Biochemist: The target is the KH type-2 domain of ribosomal protein uS3 from Mycoplasmopsis agalactiae: IYKFFDKLVRKYQIGNTSIKRTKAQKVTVVLQTSQPAKLLGENGANIEKITQDLHKYLKNKSLDINLQVSLLK

The starting binder is a nanobody, numbered sequentially along its chain: QVQLVESGGGVVQAGGSLRLSCAASGSNFIPIRMAWYRQAPGNVRRLVAAIVRRTGDANYEDSVRGRFTISRDNAENTVSLQMNSLKPEDTAIYYCNVVAENRLPVMYDVSWGQGTQVTVSS

This is the structural model for those sequences.
């Protein structure tokens, strides 16, 4: 009902979001963007902040989220 | 693929010290930022300390500043957390985290270790 990455689509030019459960408590999220460096931020600080915000957003506090960034083509 | 192996957790009395270590391994990746997070039961996972691989610049959560020291070994792709003057409120699962630049097809990867328990008894 609540879409965390929909709020970020315009800011980070996200063209596709793929979500896969890789283990019972582990999810891989692949973000395809035309601006991968913007998602990363200076020395990875921005993607780390996004990761923290996502953990705060999720009700399942035990869920591990592997976040991956690919170039949108 | 980035794999993270954590060690050094355990049970210690208040005022004691522990040193956590985390080795990042795999092929086709270069660490950009390495960090330690902690999670107490029922709470969010919170940043404790982070270090920039290239520069060695570190930042700390206010509650641990002056007690904890993050360090890295670029040759071994290892990050460590020296925890001194431990308090019961430091009790949590401690997770290693890495932000890495990958080669094809994933450009950047944010990965976690399995977690190591730190318990500080009074």
């Amino acid at each position: 009902i609540y879409k965390f990455f929909d709020k970020l689509v315009r800011k980070y030019q996200i063209g596709n979001t793929s979500i896969k459960r890789t283990k019972a408590q582990k999810v891989t999220v692949v973000l395809q963007t035309s601006q991968p460096a913007k998602l990363l931020g200076e020395n990875g600080a921005n993607i780390e902040k996004i990761t923290q915000d996502l953990h705060k957003y999720l009700k399942n506090k035990s869920l591990d989220i592997n976040l991956q960034v690919s170039l949108l083509k | 693929q980035v794999q993270l192996v954590e060690s050094g957790g355990g049970v210690v009395q208040a005022g004691g010290s522990l040193r956590l270590s985390c080795a990042a391994s795999g092929s086709n990746f270069i660490p950009i930022r390495m960090a330690w997070y902690r999670q107490a039961p029922g709470n969010v996972r919170r940043l404790v300390a982070a270090i920039v691989r290239r520069t060695g610049d570190a930042n700390y959560e206010d509650s641990v500043r002056g007690r904890f020291t993050i360090s890295r070994d670029n040759a071994e792709n290892t990050v460590s957390l020296q925890m001194n003057s431990l308090k019961p409120e430091d009790t949590a699962i401690y997770y290693c985290n890495v932000v890495a630049e990958n080669r094809l097809p994933v450009m950047y990867d944010v990965s976690w270790g399995q977690g190591t328990q730190v318990t500080v008894s009074s």

Where do they meet?

Structural biologist: The nanobody's CDR3 pairs with a target strand through backbone hydrogen bonds to Leu67 and Val69, and covers the target's hydrophobic Pro36, Leu40 and Ile47. CDR1 and CDR2 meet the loop at target Asn43, while the framework lies along the helix from target Glu48 to Lys56. All structures and outcomes here are predictions, with no measured affinities behind them.

Biochemist: With that design as the baseline, what does Val106Leu + Tyr108Ser do in CDR3?

Structural biologist: It is predicted to impair binding. Serine keeps the backbone bond to target Val69 but loses the ring's packing against Pro36, Leu40 and Val69. Leucine gives up valine's contact with target Gln68, and the intervening binder Met107 loses its backbone bond.

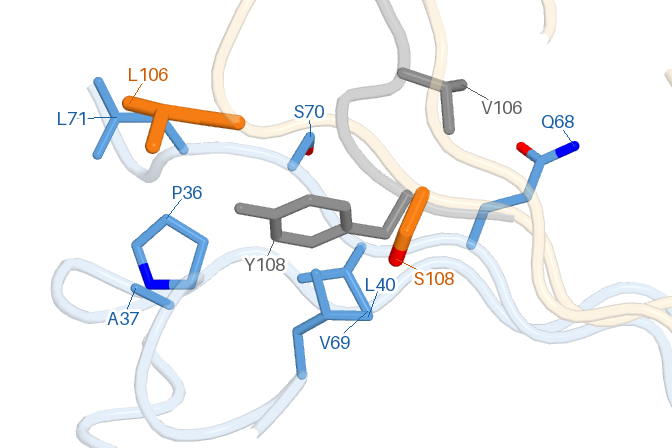
Tyr108Ser + Val106Leu, old side chains gray and new ones orange, with target Pro36, Leu40, Gln68 and Val69 in blue. Dashes in these pictures mark polar contacts in a single prediction; some don't hold up in repeat predictions, and the text doesn't count them.

Biochemist: And Arg33Asn + Tyr108His?

Structural biologist: That is computed to be strongly unfavorable, and no reliable complex emerges. Asparagine cannot reproduce the salt bridge from CDR1's Arg33 to target Glu48, and histidine offers less hydrophobic surface than tyrosine. Either could matter.

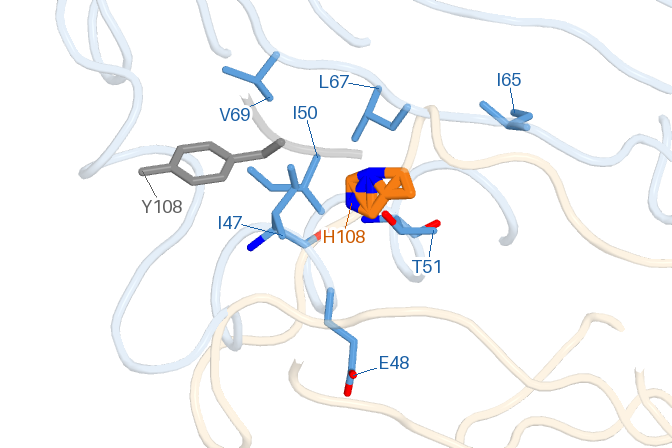
Tyr108His overlaid on the baseline pose, with target Ile47, Leu67 and Val69.

Biochemist: What about Val110Gly + Ser111Asn, further along CDR3?

Structural biologist: This variant is predicted to bind far more weakly, with its placement uncertain. Val110 rests against target Ile47 and Leu67, whereas Ser111 only grazes Asn66. Glycine removes that hydrophobic side chain and may loosen the paired strand.

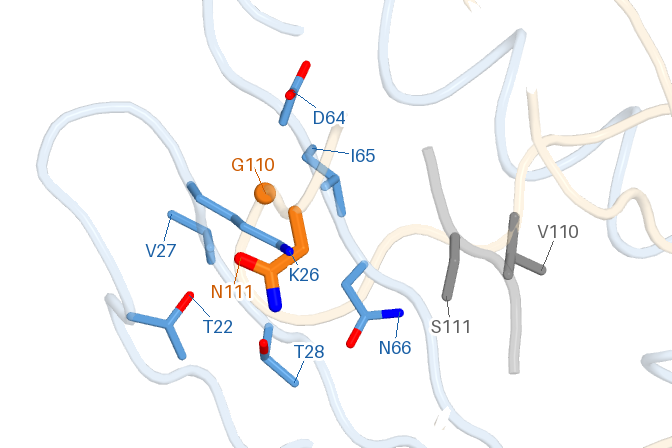
Val110Gly + Ser111Asn superimposed on the baseline pose, with target Asp64, Ile65 and Asn66.

Biochemist: How does Ala35Leu + Val52Leu + Val106Thr fare?

Structural biologist: It is predicted to impair binding severely. The original residues, one per CDR, lie by target Glu48, Asn43 and Gln68, respectively. The leucines might crowd the interface, but there is no dependable structure to check.

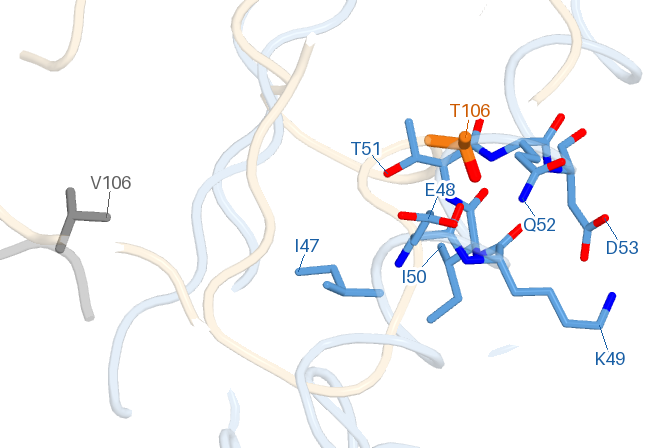
Val106Thr overlaid on the baseline pose, with target Ile47 through Asp53.

Biochemist: And Ala50Val + Val52Thr + Asp109Tyr?

Structural biologist: The combination is computed to be unfavorable. The two CDR2 positions keep similar contacts with target Glu48 and Asn43. In CDR3, tyrosine trades aspartate's hydrogen bonds to target Asn66 and Gln68 for packing against Gln68, while framework Val44 loses target Lys56 and Lys61. No single cause stands out.

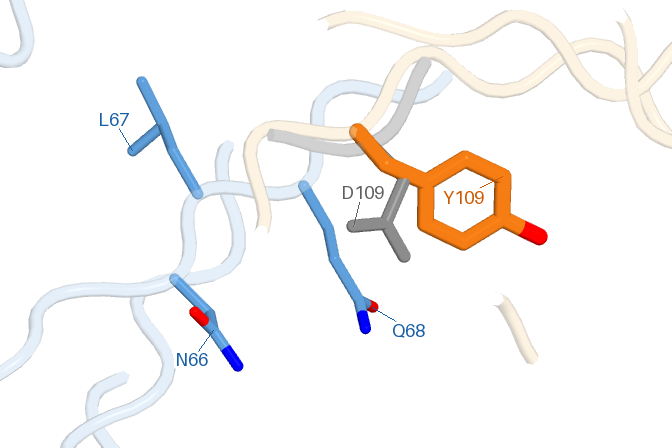
Asp109Tyr with target Asn66, Leu67 and Gln68.

Biochemist: What happens with Arg33Phe + Asp109Trp?

Structural biologist: The nanobody is predicted to bind much more weakly and cannot be placed reliably. Aromatic rings replace the charged partners of target Glu48, Asn66 and Gln68, and probably suit that polar surface poorly.

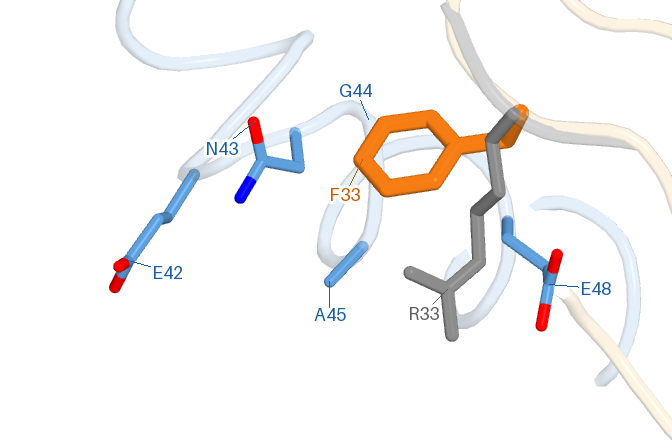
Arg33Phe laid onto the baseline pose, with target Asn43, Ala45 and Glu48.

Biochemist: And with Arg33Trp + Tyr108Arg?

Structural biologist: That too is computed to be very unfavorable, without a trustworthy structure. Plausibly both are mismatched: target Glu48 loses its positive partner, while a charge arrives at hydrophobic Pro36 and Leu40.

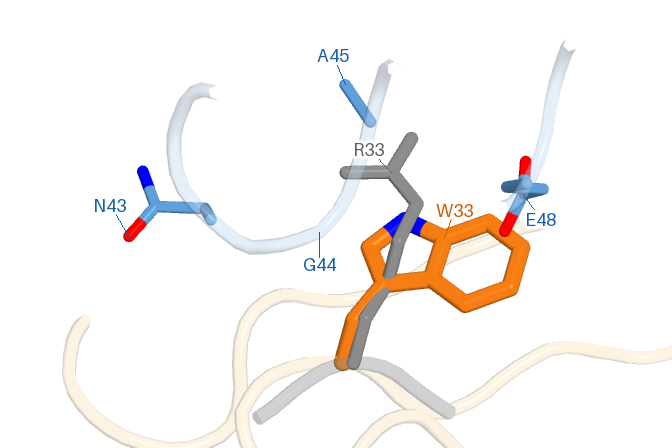
Arg33Trp overlaid on the baseline pose, with target Ala45 and Glu48.

Biochemist: What does Val99Ile + Val106Glu + Asp109Val do?

Structural biologist: These CDR3 substitutions are predicted to impair binding greatly. In the baseline, Val99 contacts target Ile47, and the other two meet Gln68. The new arrangement is too uncertain for contacts to explain the loss.

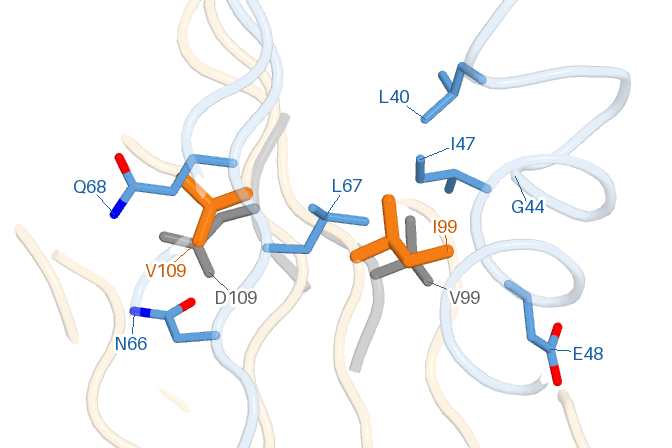
Val99Ile + Asp109Val with target Ile47, Glu48, Asn66 and Gln68.

Biochemist: How about Ala50Met + Val52Tyr + Tyr108Phe?

Structural biologist: It is computed to be highly unfavorable, with no settled binding mode. Phenylalanine retains the ring that covers target Pro36 and Leu40, so I suspect the added CDR2 bulk near target Glu48 and Asn43, though nothing isolates it.

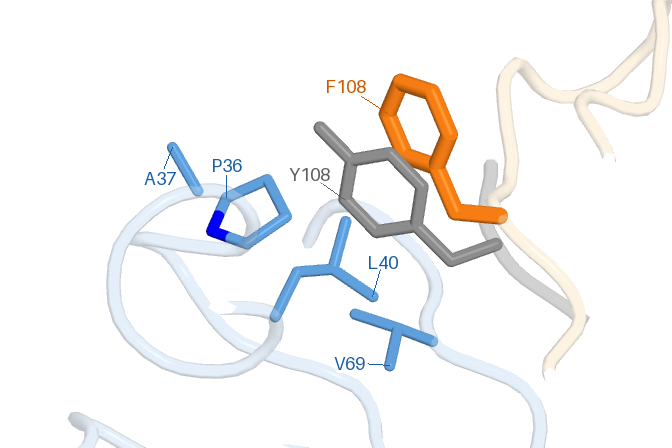
Tyr108Phe with target Pro36, Leu40 and Val69.

Biochemist: And Arg53Met + Asp109Val?

Structural biologist: Predicted binding is essentially unchanged, so the baseline stays. Position 53 in CDR2 has no persistent target contact either way. Valine gives up the hydrogen bonds to target Asn66 and Gln68 and only brushes the strand, which suggests those bonds are dispensable.

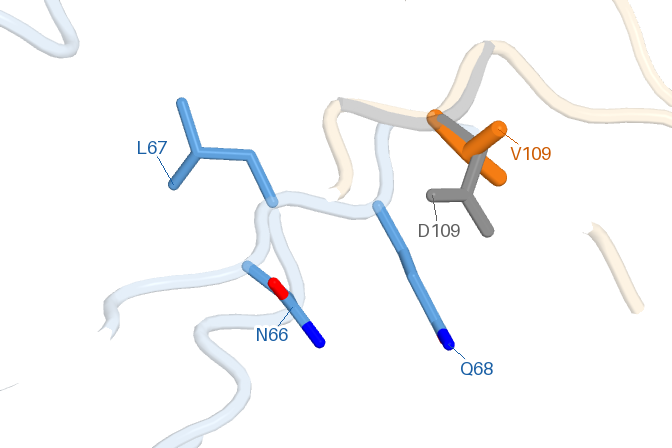
Asp109Val with target Asn66, Leu67 and Gln68.

Biochemist: What about Asp109Val + Ser111Tyr?

Structural biologist: This variant is predicted to bind more tightly and becomes the baseline. Val109 lies against target Gln68, and its branched shape may suit a strand. Tyr111 finds no lasting partner. Elsewhere, binder Arg33 and Gln39 gain hydrogen bonds to the backbones of target Asn43 and Asn60, respectively, although some packing contacts disappear. Neither substitution can take sole credit.

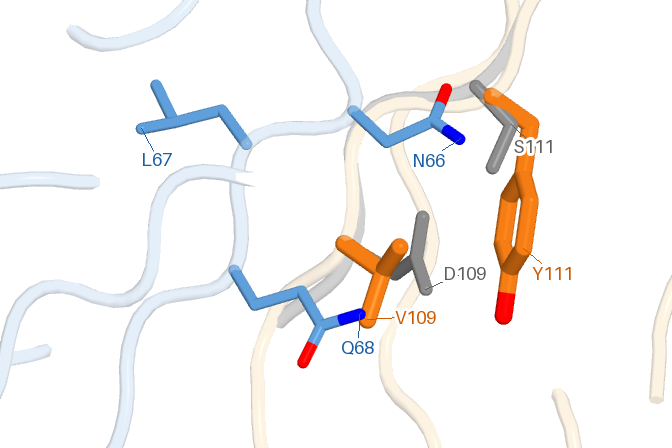
Asp109Val + Ser111Tyr with target Asn66, Leu67 and Gln68.

Biochemist: From there, what does Ile32Tyr + Tyr108Trp do?

Structural biologist: It is predicted to impair binding sharply. Tryptophan preserves tyrosine's contacts and adds packing against target Val69. In CDR1, however, Tyr32 loses isoleucine's hold on target Leu40 and barely reaches Asn43, and both newly gained hydrogen bonds vanish. Position 32 seems the likelier cause.

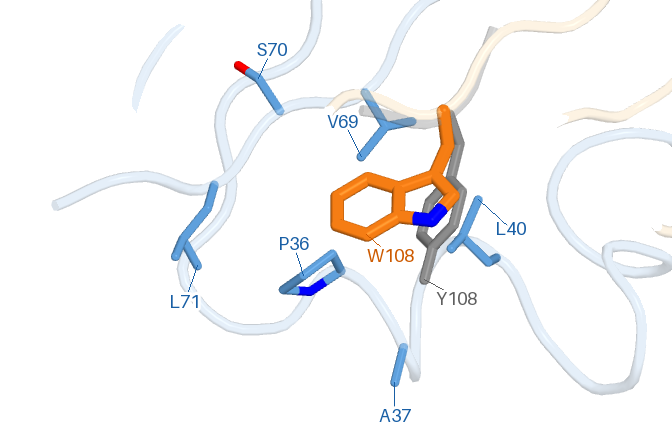
Tyr108Trp with target Pro36, Leu40 and Val69.

Biochemist: And Val52Tyr + Tyr108Asp?

Structural biologist: The pair is computed to be strongly unfavorable, leaving no credible complex. Aspartate would put a charge against target Pro36 and Leu40, and tyrosine may be too large beside target Asn43.

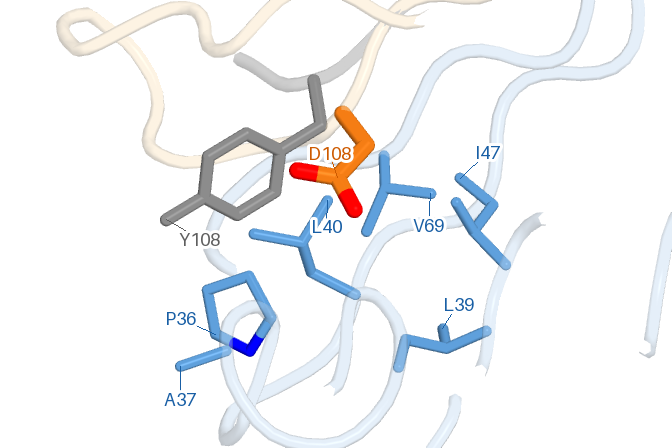
Tyr108Asp superimposed on the baseline pose, with target Pro36, Leu40 and Val69.

Biochemist: How does Arg53Met + Val99Ile + Tyr111Ser compare?

Structural biologist: It is predicted to improve binding, and all three carry forward. Ile99 keeps valine's contact with target Ile47, and the longer side chain also reaches Glu48. Met53 has no steady partner, and the restored Ser111 skims target Asn66. This design differs from the neutral Arg53Met + Asp109Val variant only by Val99Ile, so isoleucine accounts for its advantage over that variant, probably through fuller packing.

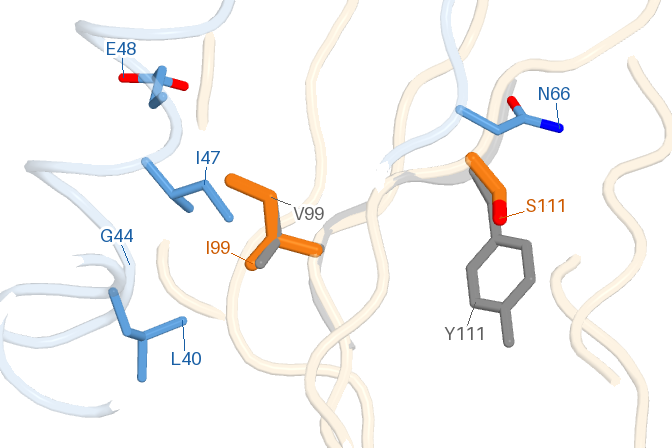
Val99Ile + Tyr111Ser with target Ile47, Glu48 and Asn66.

Biochemist: What about Tyr108Trp + Val109Leu?

Structural biologist: That is computed to be about neutral, and the baseline stands. Tryptophan adds packing against target Val69 and leucine against Gln68, but binder Ile32 loses target Leu40. Tryptophan's acceptance here further implicates Ile32Tyr in the earlier loss, although the backgrounds differ.

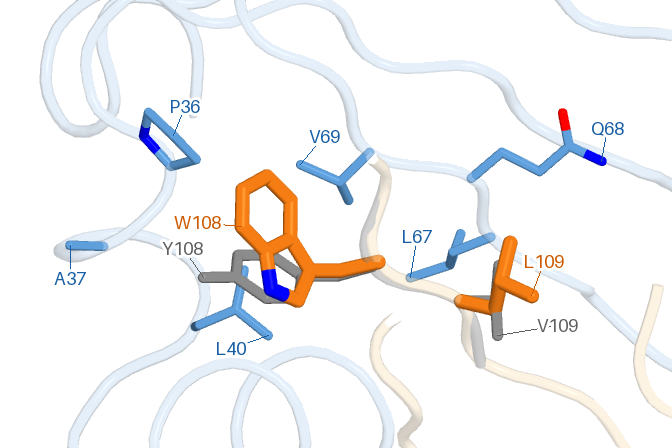
Tyr108Trp + Val109Leu with target Pro36, Leu40, Gln68 and Val69.

Biochemist: And Arg33Gly + Ala35Gly + Ile99Val?

Structural biologist: The variant is predicted to bind far more weakly, in a different orientation. The salt bridge to target Glu48 is gone, both glycines merely graze Asn43, and binder position 99 moves from target Ile47 and Glu48 to Asn43. Trimming these side chains likely removes the support against the helix.

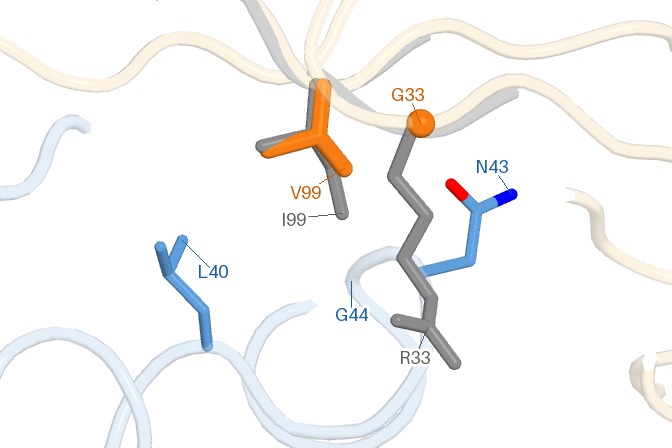
Arg33Gly + Ile99Val, with the old binder laid onto the new pose beside target Leu40, Asn43 and Gly44.

Biochemist: Which design comes out best overall?

Structural biologist: The one carrying Arg53Met + Val99Ile + Asp109Val, predicted to bind far more tightly than the start: QVQLVESGGGVVQAGGSLRLSCAASGSNFIPIRMAWYRQAPGNVRRLVAAIVMRTGDANYEDSVRGRFTISRDNAENTVSLQMNSLKPEDTAIYYCNVIAENRLPVMYVVSWGQGTQVTVSS

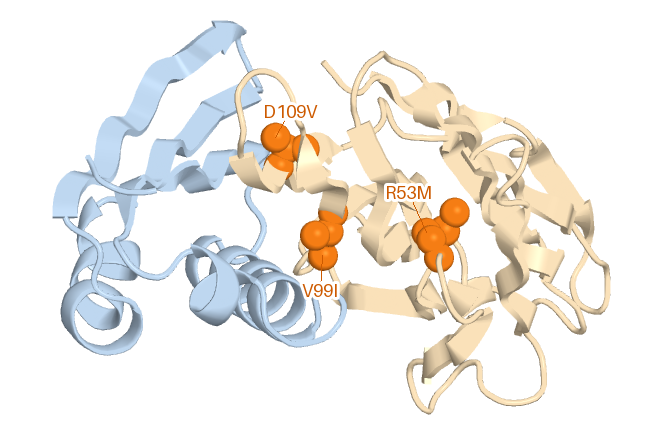
The final complex, target pale blue and binder pale orange, with side chains that differ from the start as orange spheres.

Biochemist: So what does this target want from a binder?

Structural biologist: The predictions favor a hydrophobic CDR3 paired with the target strand. That means tyrosine or tryptophan at 108 over target Pro36 and Leu40, Val110 against target Ile47 and Leu67, and Ile99 against target Ile47 and Glu48. Position 109 accepts valine or leucine.

Around that core, the best model keeps binder Ile32 on target Leu40, binder Trp112 on target Thr51 and His55, and salt bridges from binder Arg33 and Arg45 to target Glu48 and Asp64, respectively. The framework contacts are never varied here.

The warnings are less certain because they come from combined substitutions, but the predictions disfavor replacing Arg33, small or charged residues at 108, glycine at 110, and extra bulk at 32, 35, 50 or 52.